Researcher: The target is an Imm33-like domain-containing protein from Hymenobacter.

Target sequence: MAGFESFVEAQQQVCAAFDVEWKPFGFDAIVGVSRNLGQVPPTHGLRLVSEQDGVEWFLWSGEYTDADDFFEPVHASHLIERAPKVIRYLALSSGFRFLIDDAGYEDVWFDEALLLP

Starting minibinder: MSSISSNFKNKMARVKAIVEAQGVEIYFDRAKRLAEELLPVASPEDRKILSFALSLINEVEADPSASFSEKMEVIIKYRKIAKKIKKKLR

The two are predicted to dock like this:
């Protein structure tokens, strides 16, 4: 398993590719994850607007379903085991969304709808 | 119950609203936009490849029996093809 520094380098590379100023995204931050995260492709992520104590990143795998318990809050450190490939995107600012698979597919875009309350 | 429970539920509701409003259609829209970028500047042979792939995207989008997985497979295959073509255009 890669150490913290290799994740930071990957985050910096992604931020550079999308013209985002890199700011650290700490592993103590809370993210919302689907129960099946990392178990089936594709994997999605989106980042909502930040509040002082609000969860920003929501990550899921496969099809989104409208279940009351679809997302659970976890520390971002859990992603090291569950879905290490998403960590590189987490330093992107609010408004970013991504879709990745297990075979190198990657789509990353900005969606202004994510910035609305 | 943690103090983040109601804040988290509010955020979940926001995600629900966005994802349900956009549906799988956002992935189809992104694929079609990429085709619109590439078709005018691609070689004649690459235009034929892109046009055929776009027709498969339109067919699967319109298919009421196609699952989410089936739709995503076609979108991802198309985008891999389109990215290869885009690289050639430097």
């Amino acid at each position: 398993m890669a150490g913290f520094e290799s994740f930071v380098e990957a985050q910096q590379q992604v931020c550079a590719a999308f013209d985002v100023e890199w700011k650290p995204f700490g592993f103590d931050a809370i993210v919302g994850v689907s129960r099946n995260l990392g178990q089936v492709p594709p994997t999605h992520g989106l980042r909502l607007v930040s509040e002082q104590d609000g969860v920003e990143w929501f990550l899921w795998s496969g099809e989104y379903t409208d279940a009351d318990d679809f997302f659970e809050p976890v520390h971002a450190s859990h992603l090291i085991e569950r879905a290490p490939k998403v960590i590189r995107y987490l330093a992107l600012s609010s408004g970013f969304r991504f879709l990745i698979d297990d075979a190198g597919y990657e789509d990353v875009w900005f969606d202004e709808a994510l910035l609305l309350p | 119950m943690s103090s983040i429970s109601s804040n988290f539920k509010n955020k979940m509701a926001r995600v629900k609203a966005i994802v349900e409003a956009q549906g799988v259609e956002i992935y189809f829209d992104r694929a079609k936009r990429l085709a619109e970028e590439l078709l005018p500047v691609a070689s004649p042979e690459d235009r034929k490849i892109l046009s055929f792939a776009l027709s498969l995207i339109n067919e699967v989008e319109a298919d009421p029996s196609a699952s989410f997985s089936e739709k995503m497979e076609v979108i991802i295959k198309y985008r891999k093809i389109a990215k290869k073509i885009k690289k050639k255009l430097r």

Modeller: All structures and outcomes here are computed by a structural model, so the effects are plausible but have not been measured.

Researcher: What does p.Lys16Ala/p.Ile26Arg do to the starting binder?

Modeller: It comes out behind in the prediction. In helix 1, Ala16 gives up lysine's salt bridge to the target's Asp66 and meets Tyr64 instead. In helix 2, Arg26 trades contact with the target's Trp109 for a salt bridge to Asp111. Either loss could be responsible. The starting design remains the baseline, which changes only when a variant beats it.

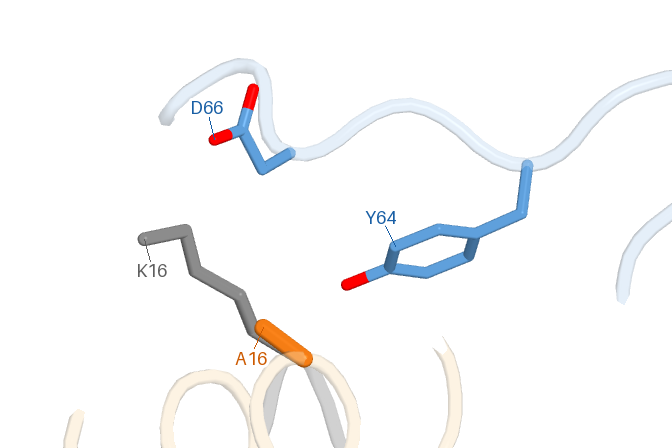
The p.Lys16Ala edit beside target Tyr64 and Asp66, with the old side chain gray, the new one orange and target residues blue. These views use one predicted model apiece and draw its polar contacts as dashes; the text goes by what most predictions agree on, which may be fewer bonds.

Researcher: And p.Phe68Leu/p.Lys80Arg, both in helix 4?

Modeller: Predicted affinity is lower. Phe68 lies against the target's Pro42, Gly62 and Glu63, whereas leucine reaches only Glu63. Arg80 gains a salt bridge to target Asp101, which apparently cannot make up for the missing ring.

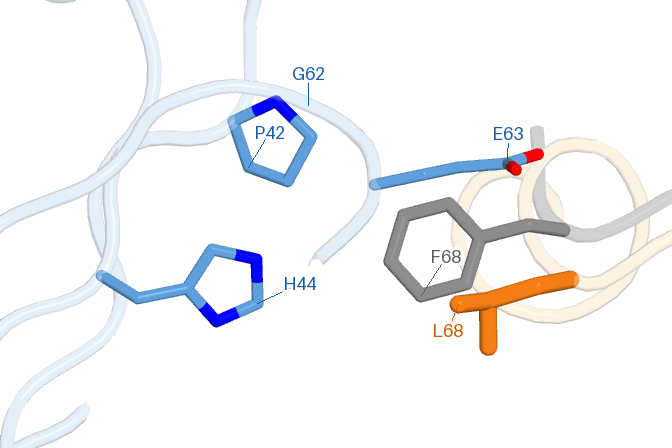
The p.Phe68Leu edit with target Pro42, His44, Gly62 and Glu63.

Researcher: What about p.Lys11Arg/p.Phe68Tyr?

Modeller: This is expected to be a stronger binder and becomes the baseline. Arg11, in helix 1, keeps lysine's salt bridge to target Glu51 and backbone bond to Val49, and its broader head also bonds to the Val55 backbone. Tyr68 keeps the ring contacts while adding hydrogen bonds to target His44 and the Gly62 backbone. Either edit, or both, may help.

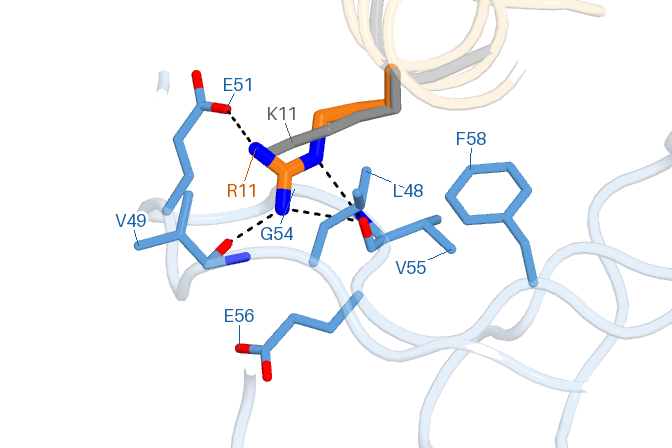
The p.Lys11Arg edit among target residues including Val49, Glu51 and Val55.

Researcher: Does p.Asn7Ser matter?

Modeller: The prediction is essentially unchanged. Asn7, in helix 1, only grazes the target's loop from Asp53 to Val55, and serine just brushes Gly54, so little seems to be at stake.

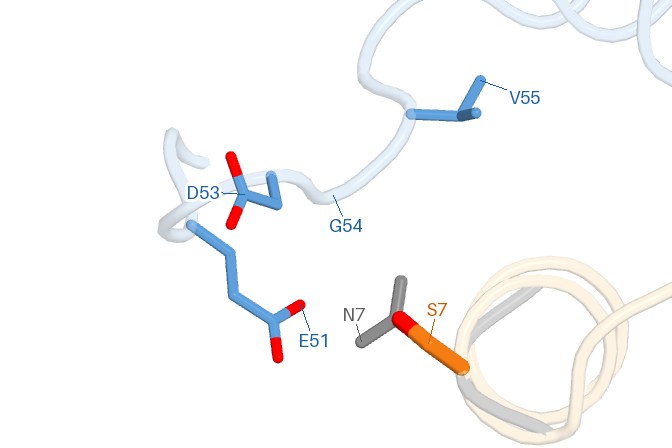
The p.Asn7Ser edit near target Asp53, Gly54 and Val55.

Researcher: How does p.Met12Ser/p.Tyr27Lys/p.Tyr68Phe/p.Lys83Met fare?

Modeller: It falls far behind in the prediction. Lys27, in helix 2, loses tyrosine's hydrogen bonds to target His44 and Arg97 and its contact with Trp109, and puts a positive charge beside Arg97. Phe68 lacks the hydrogen-bonding hydroxyl, Ser12 hardly reaches target Phe71, and Met83 drops the bond to the target's Glu106 backbone. The blame cannot be divided among them.

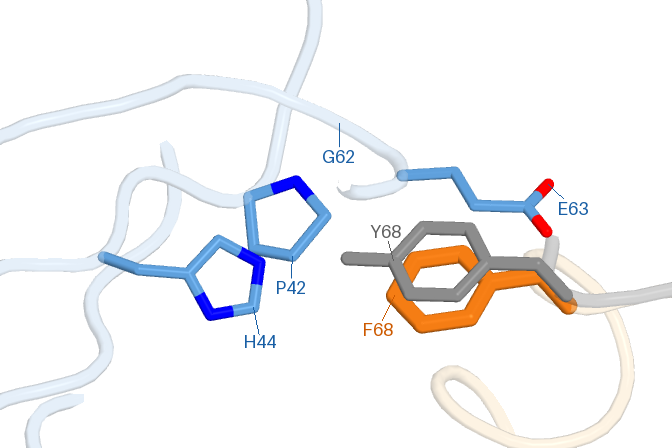
The p.Tyr68Phe edit with target Pro42, His44, Gly62 and Glu63.

Researcher: And p.Arg14Lys/p.Ile26Val/p.Arg30Gln/p.Lys83Tyr?

Modeller: Predicted affinity is much lower. Neutral Gln30, in helix 2, still touches target Trp109 but loses arginine's salt bridge to Asp107. The shorter Val26 scarcely reaches Trp109, Tyr83 forfeits the bond to target Glu106, and Lys14 bonds to the backbone of target Leu116 but no longer Ala113. These losses may add up.

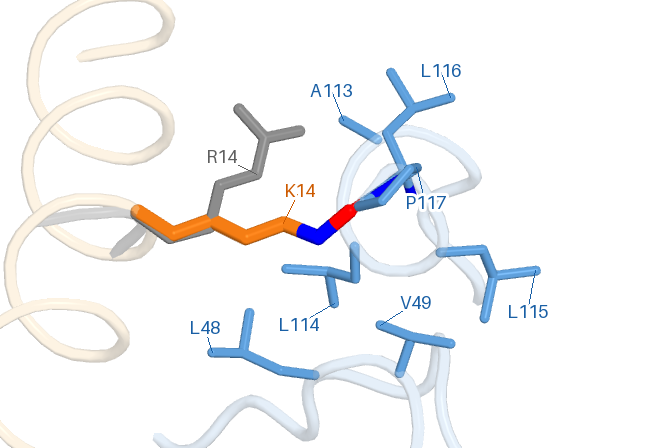
The p.Arg14Lys edit beside target Leu48, Ala113, Leu116 and Pro117.

Researcher: What happens with p.Arg30Val/p.Tyr68Asn?

Modeller: A far weaker binder is expected. Val30 retains contact with target Trp109 but has no charge to offer Asp107. Asn68 makes no lasting contact at all, suggesting that a small polar group cannot replace a ring that holds its hydroxyl out to the target.

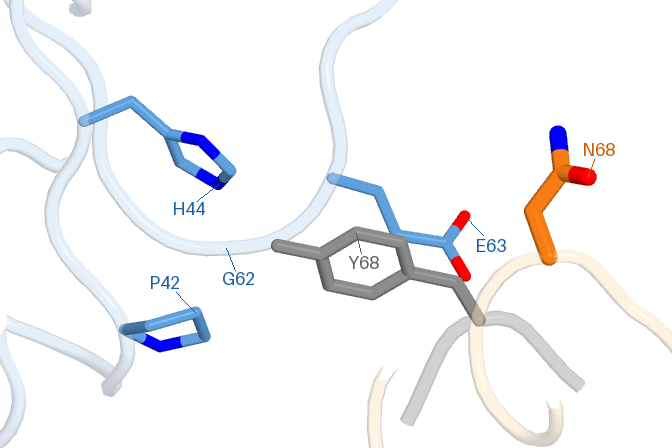
The p.Tyr68Asn edit with target Pro42, His44, Gly62 and Glu63.

Researcher: What about p.Met12Gln alone?

Modeller: It comes out level in the prediction. Glutamine preserves methionine's contact with target Phe71, also touches Phe58, and bonds to the Asp68 backbone. This helix 1 position seems to accept a polar side chain of similar length, without benefiting.

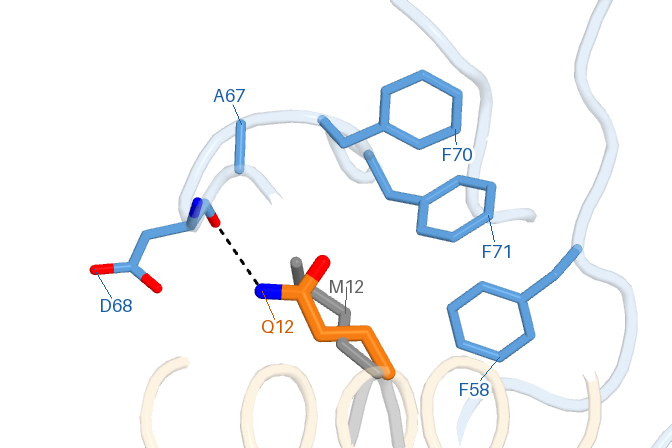
The p.Met12Gln edit near target Phe58, Asp68 and Phe71.

Researcher: And p.Lys83Gln?

Modeller: Predicted affinity is higher, and the edit joins the baseline. Near the end of helix 4, glutamine makes the same bond as lysine to the target's Glu106 backbone, so charge appears unnecessary. Nearby, binder Ile76 gains contact with target Leu99, and binder Lys80 swaps a salt bridge to target Asp101 for a bond to the Ala103 backbone. The helix may sit better, though the contacts give no clear explanation.

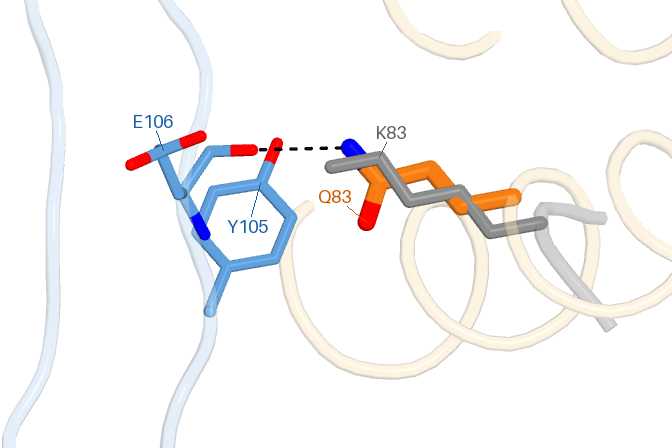
The p.Lys83Gln edit beside target Tyr105 and Glu106.

Researcher: How about p.Met12Gln/p.Arg14Gln/p.Lys16Gly/p.Val19Ile, all in helix 1?

Modeller: Predicted affinity hardly moves. Gln12 touches target Phe58 rather than Phe71, Gln14 retains the target's Leu48 and the Leu116 backbone bond, and Ile19 meets target Trp60 and Tyr64 as valine does. Gly16 loses the salt bridge to target Asp66, so that bridge and Arg14's charge both look dispensable, unless the other edits compensate.

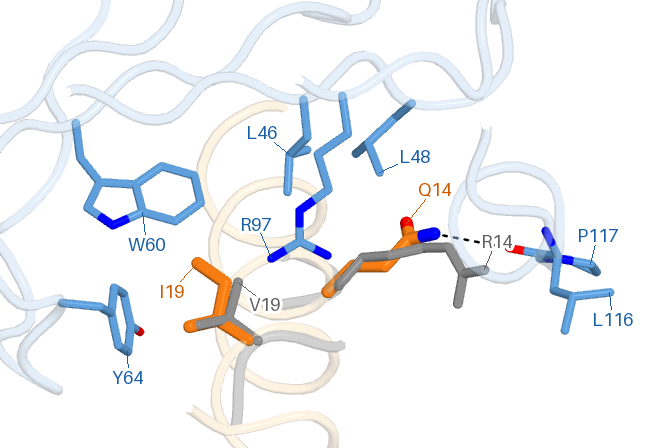
The p.Arg14Gln/p.Val19Ile edits with target residues including Leu48, Trp60, Tyr64 and Leu116.

Researcher: What does p.Arg30Tyr do?

Modeller: This variant comes out far behind in the prediction. Tyrosine touches and hydrogen-bonds to target Trp109, but the salt bridge to Asp107 disappears, and binder Ile26, Tyr68 and Ile76 each lose some contact. As a lone edit, it shows that Arg30 matters in the model, probably because arginine can lie along the tryptophan while pairing with the aspartate.

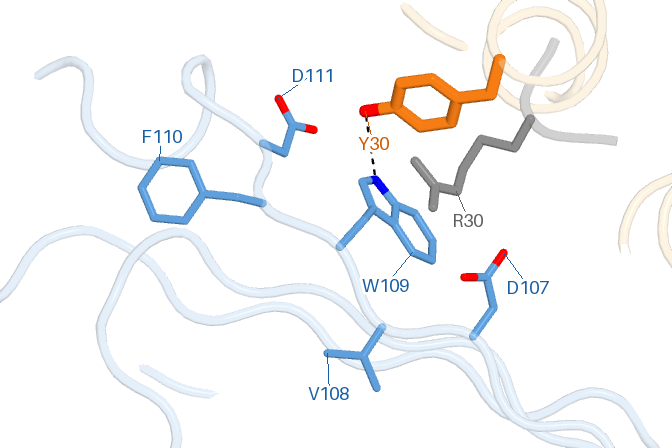
The p.Arg30Tyr edit beside target Asp107, Trp109 and Asp111.

Researcher: And p.Ser2Leu/p.Val15Ala/p.Ile18Asp/p.Arg79His?

Modeller: It comes out ahead in the prediction and is the new baseline. In helix 1, Asp18 exchanges isoleucine's contact with target Leu114 for a salt bridge to Arg97, which loses its bonds to binder Gln22 and Tyr27. Ala15 keeps only target Phe58, giving up Leu46, Leu48 and Phe71. In helix 4, His79 still bonds to target Tyr105 but loses the salt bridge to Asp107, and Leu2 stays clear of the target. The new charge pair is a plausible source of the gain, but no variant isolates it.

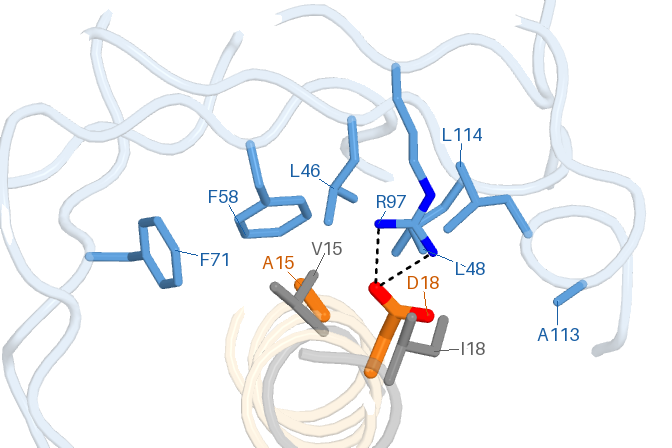
The p.Val15Ala/p.Ile18Asp edits with target residues including Phe58, Arg97 and Leu114.

Researcher: What about p.Leu2Phe/p.Arg14Lys/p.Ala15Val/p.Arg30Leu?

Modeller: Predicted affinity is sharply lower. Phe2 reaches target Ile30 and Pro73, Lys14 gains contacts near the target's C-terminus, and Val15 refills its hydrophobic patch. Leu30, however, leaves target Asp107 and Trp109 for Pro42, Leu99 and Tyr105. Losing Arg30 is the likeliest cause, since every replacement there accompanies a large drop.

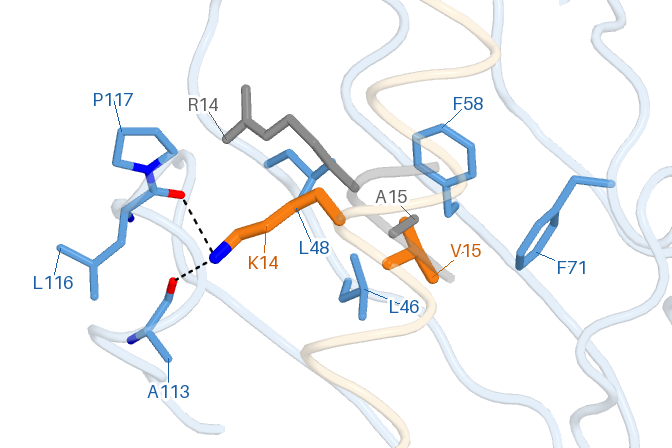
The p.Arg14Lys/p.Ala15Val edits with target residues including Leu48, Phe58, Phe71 and Leu116.

Researcher: Does p.Asn7Thr change anything?

Modeller: The variant is expected to bind about as well as the baseline. Threonine only skims the target's Asp53 and Gly54, so, like asparagine and serine, it seems to contribute little.

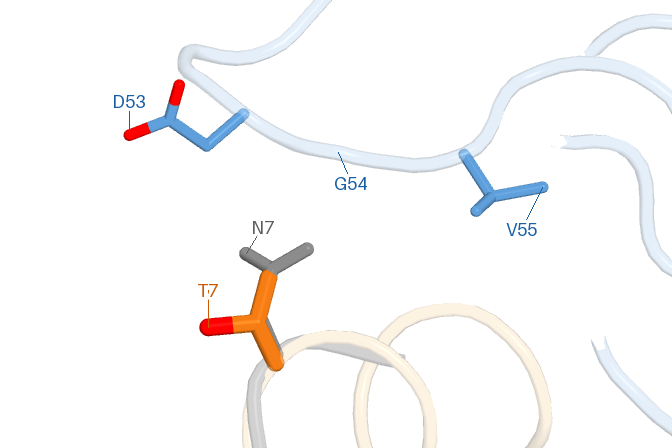
The p.Asn7Thr edit near target Asp53, Gly54 and Val55.

Researcher: And p.Arg14Ile/p.Asp18Met/p.Tyr27Trp/p.Tyr68Arg?

Modeller: It is expected to be a much weaker binder. Trp27 still touches target Leu99 and Trp109, but neither it nor Arg68 keeps tyrosine's bond to His44, and Arg68 is almost out of contact. Met18 trades the salt bridge to target Arg97 for contact with Ala113 and Leu114, while Ile14 cannot make the side-chain bond to target Leu116. Together, these edits remove much of the polar pairing, which may explain the drop.

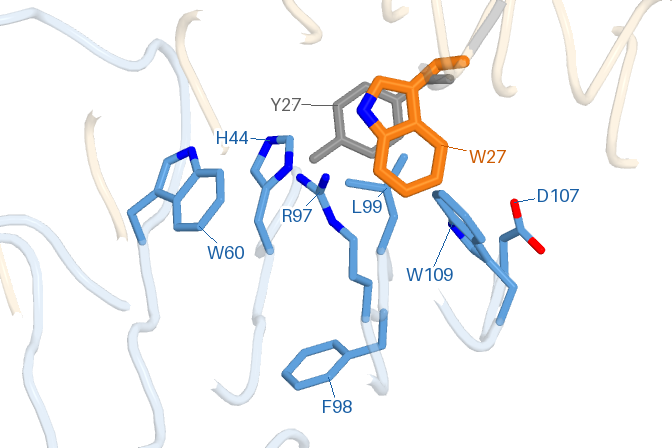
The p.Tyr27Trp edit among target residues including His44, Leu99, Asp107 and Trp109.

Researcher: How does p.Arg11Gln/p.Met12Leu compare?

Modeller: The prediction puts it on a par with the baseline. Gln11 loses the salt bridge to target Glu51 but keeps the backbone bonds to Val49 and Val55, and binder Asn7 picks up hydrogen bonds nearby. Leu12 covers target Phe58 and Phe71 as methionine does. Hydrogen bonding may count for more than charge at position 11.

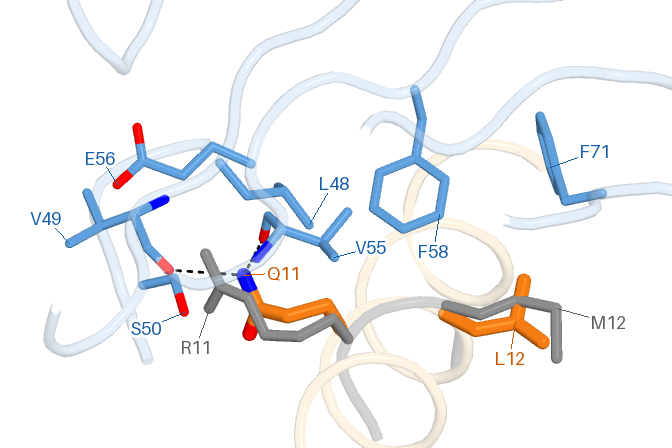
The p.Arg11Gln/p.Met12Leu edits with target residues including Val49, Val55, Phe58 and Phe71.

Researcher: What about p.Phe8Leu/p.Arg14Ser?

Modeller: Predicted affinity is lower. Phe8, in helix 1, nestles among the target's Gly32, Val55, Phe58, Phe71, Glu72 and Pro73, while leucine touches only Pro73. Ser14 loses contact with the target, and binder Arg11 loses its salt bridge. The underfilled pocket is a likely contributor, though the edits are not separated.

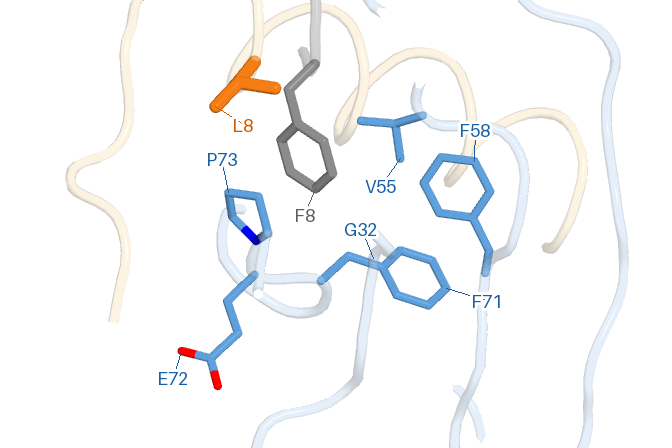
The p.Phe8Leu edit among target residues including Val55, Phe58, Phe71 and Pro73.

Researcher: And p.Leu2Tyr?

Modeller: There is no appreciable change in predicted affinity. In the binder's N-terminal loop, neither leucine nor tyrosine makes sustained contact with the target, so the baseline stands.

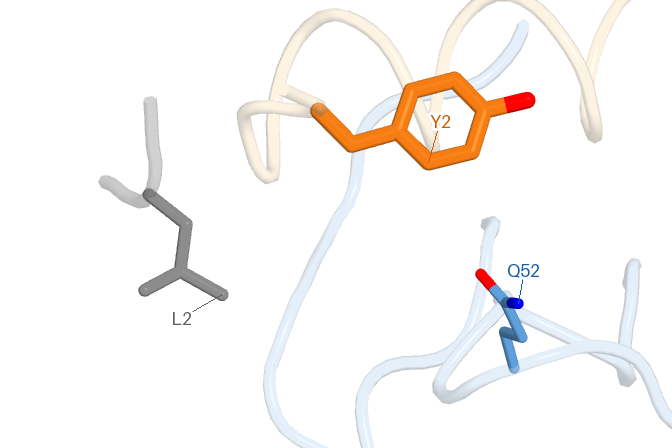
The p.Leu2Tyr edit near target Gln52, with the old binder laid onto the new pose.

Researcher: Which design is best overall?

Modeller: The one carrying p.Ser2Leu/p.Lys11Arg/p.Val15Ala/p.Ile18Asp/p.Phe68Tyr/p.Arg79His/p.Lys83Gln. It comes out far ahead of the start in the prediction, with a confidently modelled interface.

Final sequence: MLSISSNFKNRMARAKADVEAQGVEIYFDRAKRLAEELLPVASPEDRKILSFALSLINEVEADPSASYSEKMEVIIKYHKIAQKIKKKLR

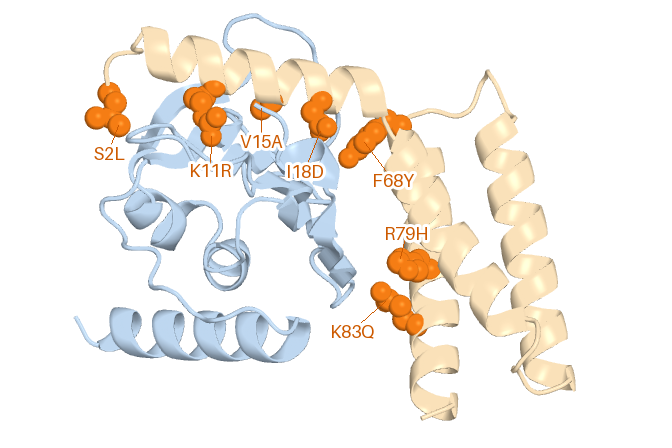
The whole final complex, with the target pale blue, the binder pale orange and side chains that differ from the start as orange spheres.

Researcher: What does this target want from a binder?

Modeller: The predictions most clearly favor arginine at binder position 30, against the target's Asp107 and Trp109. They also favor tyrosines at 27 and 68, both bonding to target His44, phenylalanine at 8 in the pocket by target Phe58 and Phe71, and aspartate at 18 opposite target Arg97, although that evidence comes from combined edits. Glutamine suits binder position 83, beside the target's Glu106 backbone, and position 11 takes arginine or glutamine to bond with the backbone of target Val49 and Val55. Binder positions 2 and 7 appear tolerant, and 12 accepts methionine, leucine or glutamine.

The predictions argue against replacing Arg30, shrinking the aromatic side chains at 8 and 68, or placing a positive charge beside the target's Arg97. Extra hydrophobic contact does not appear to repay the loss of these well-placed rings and polar partners.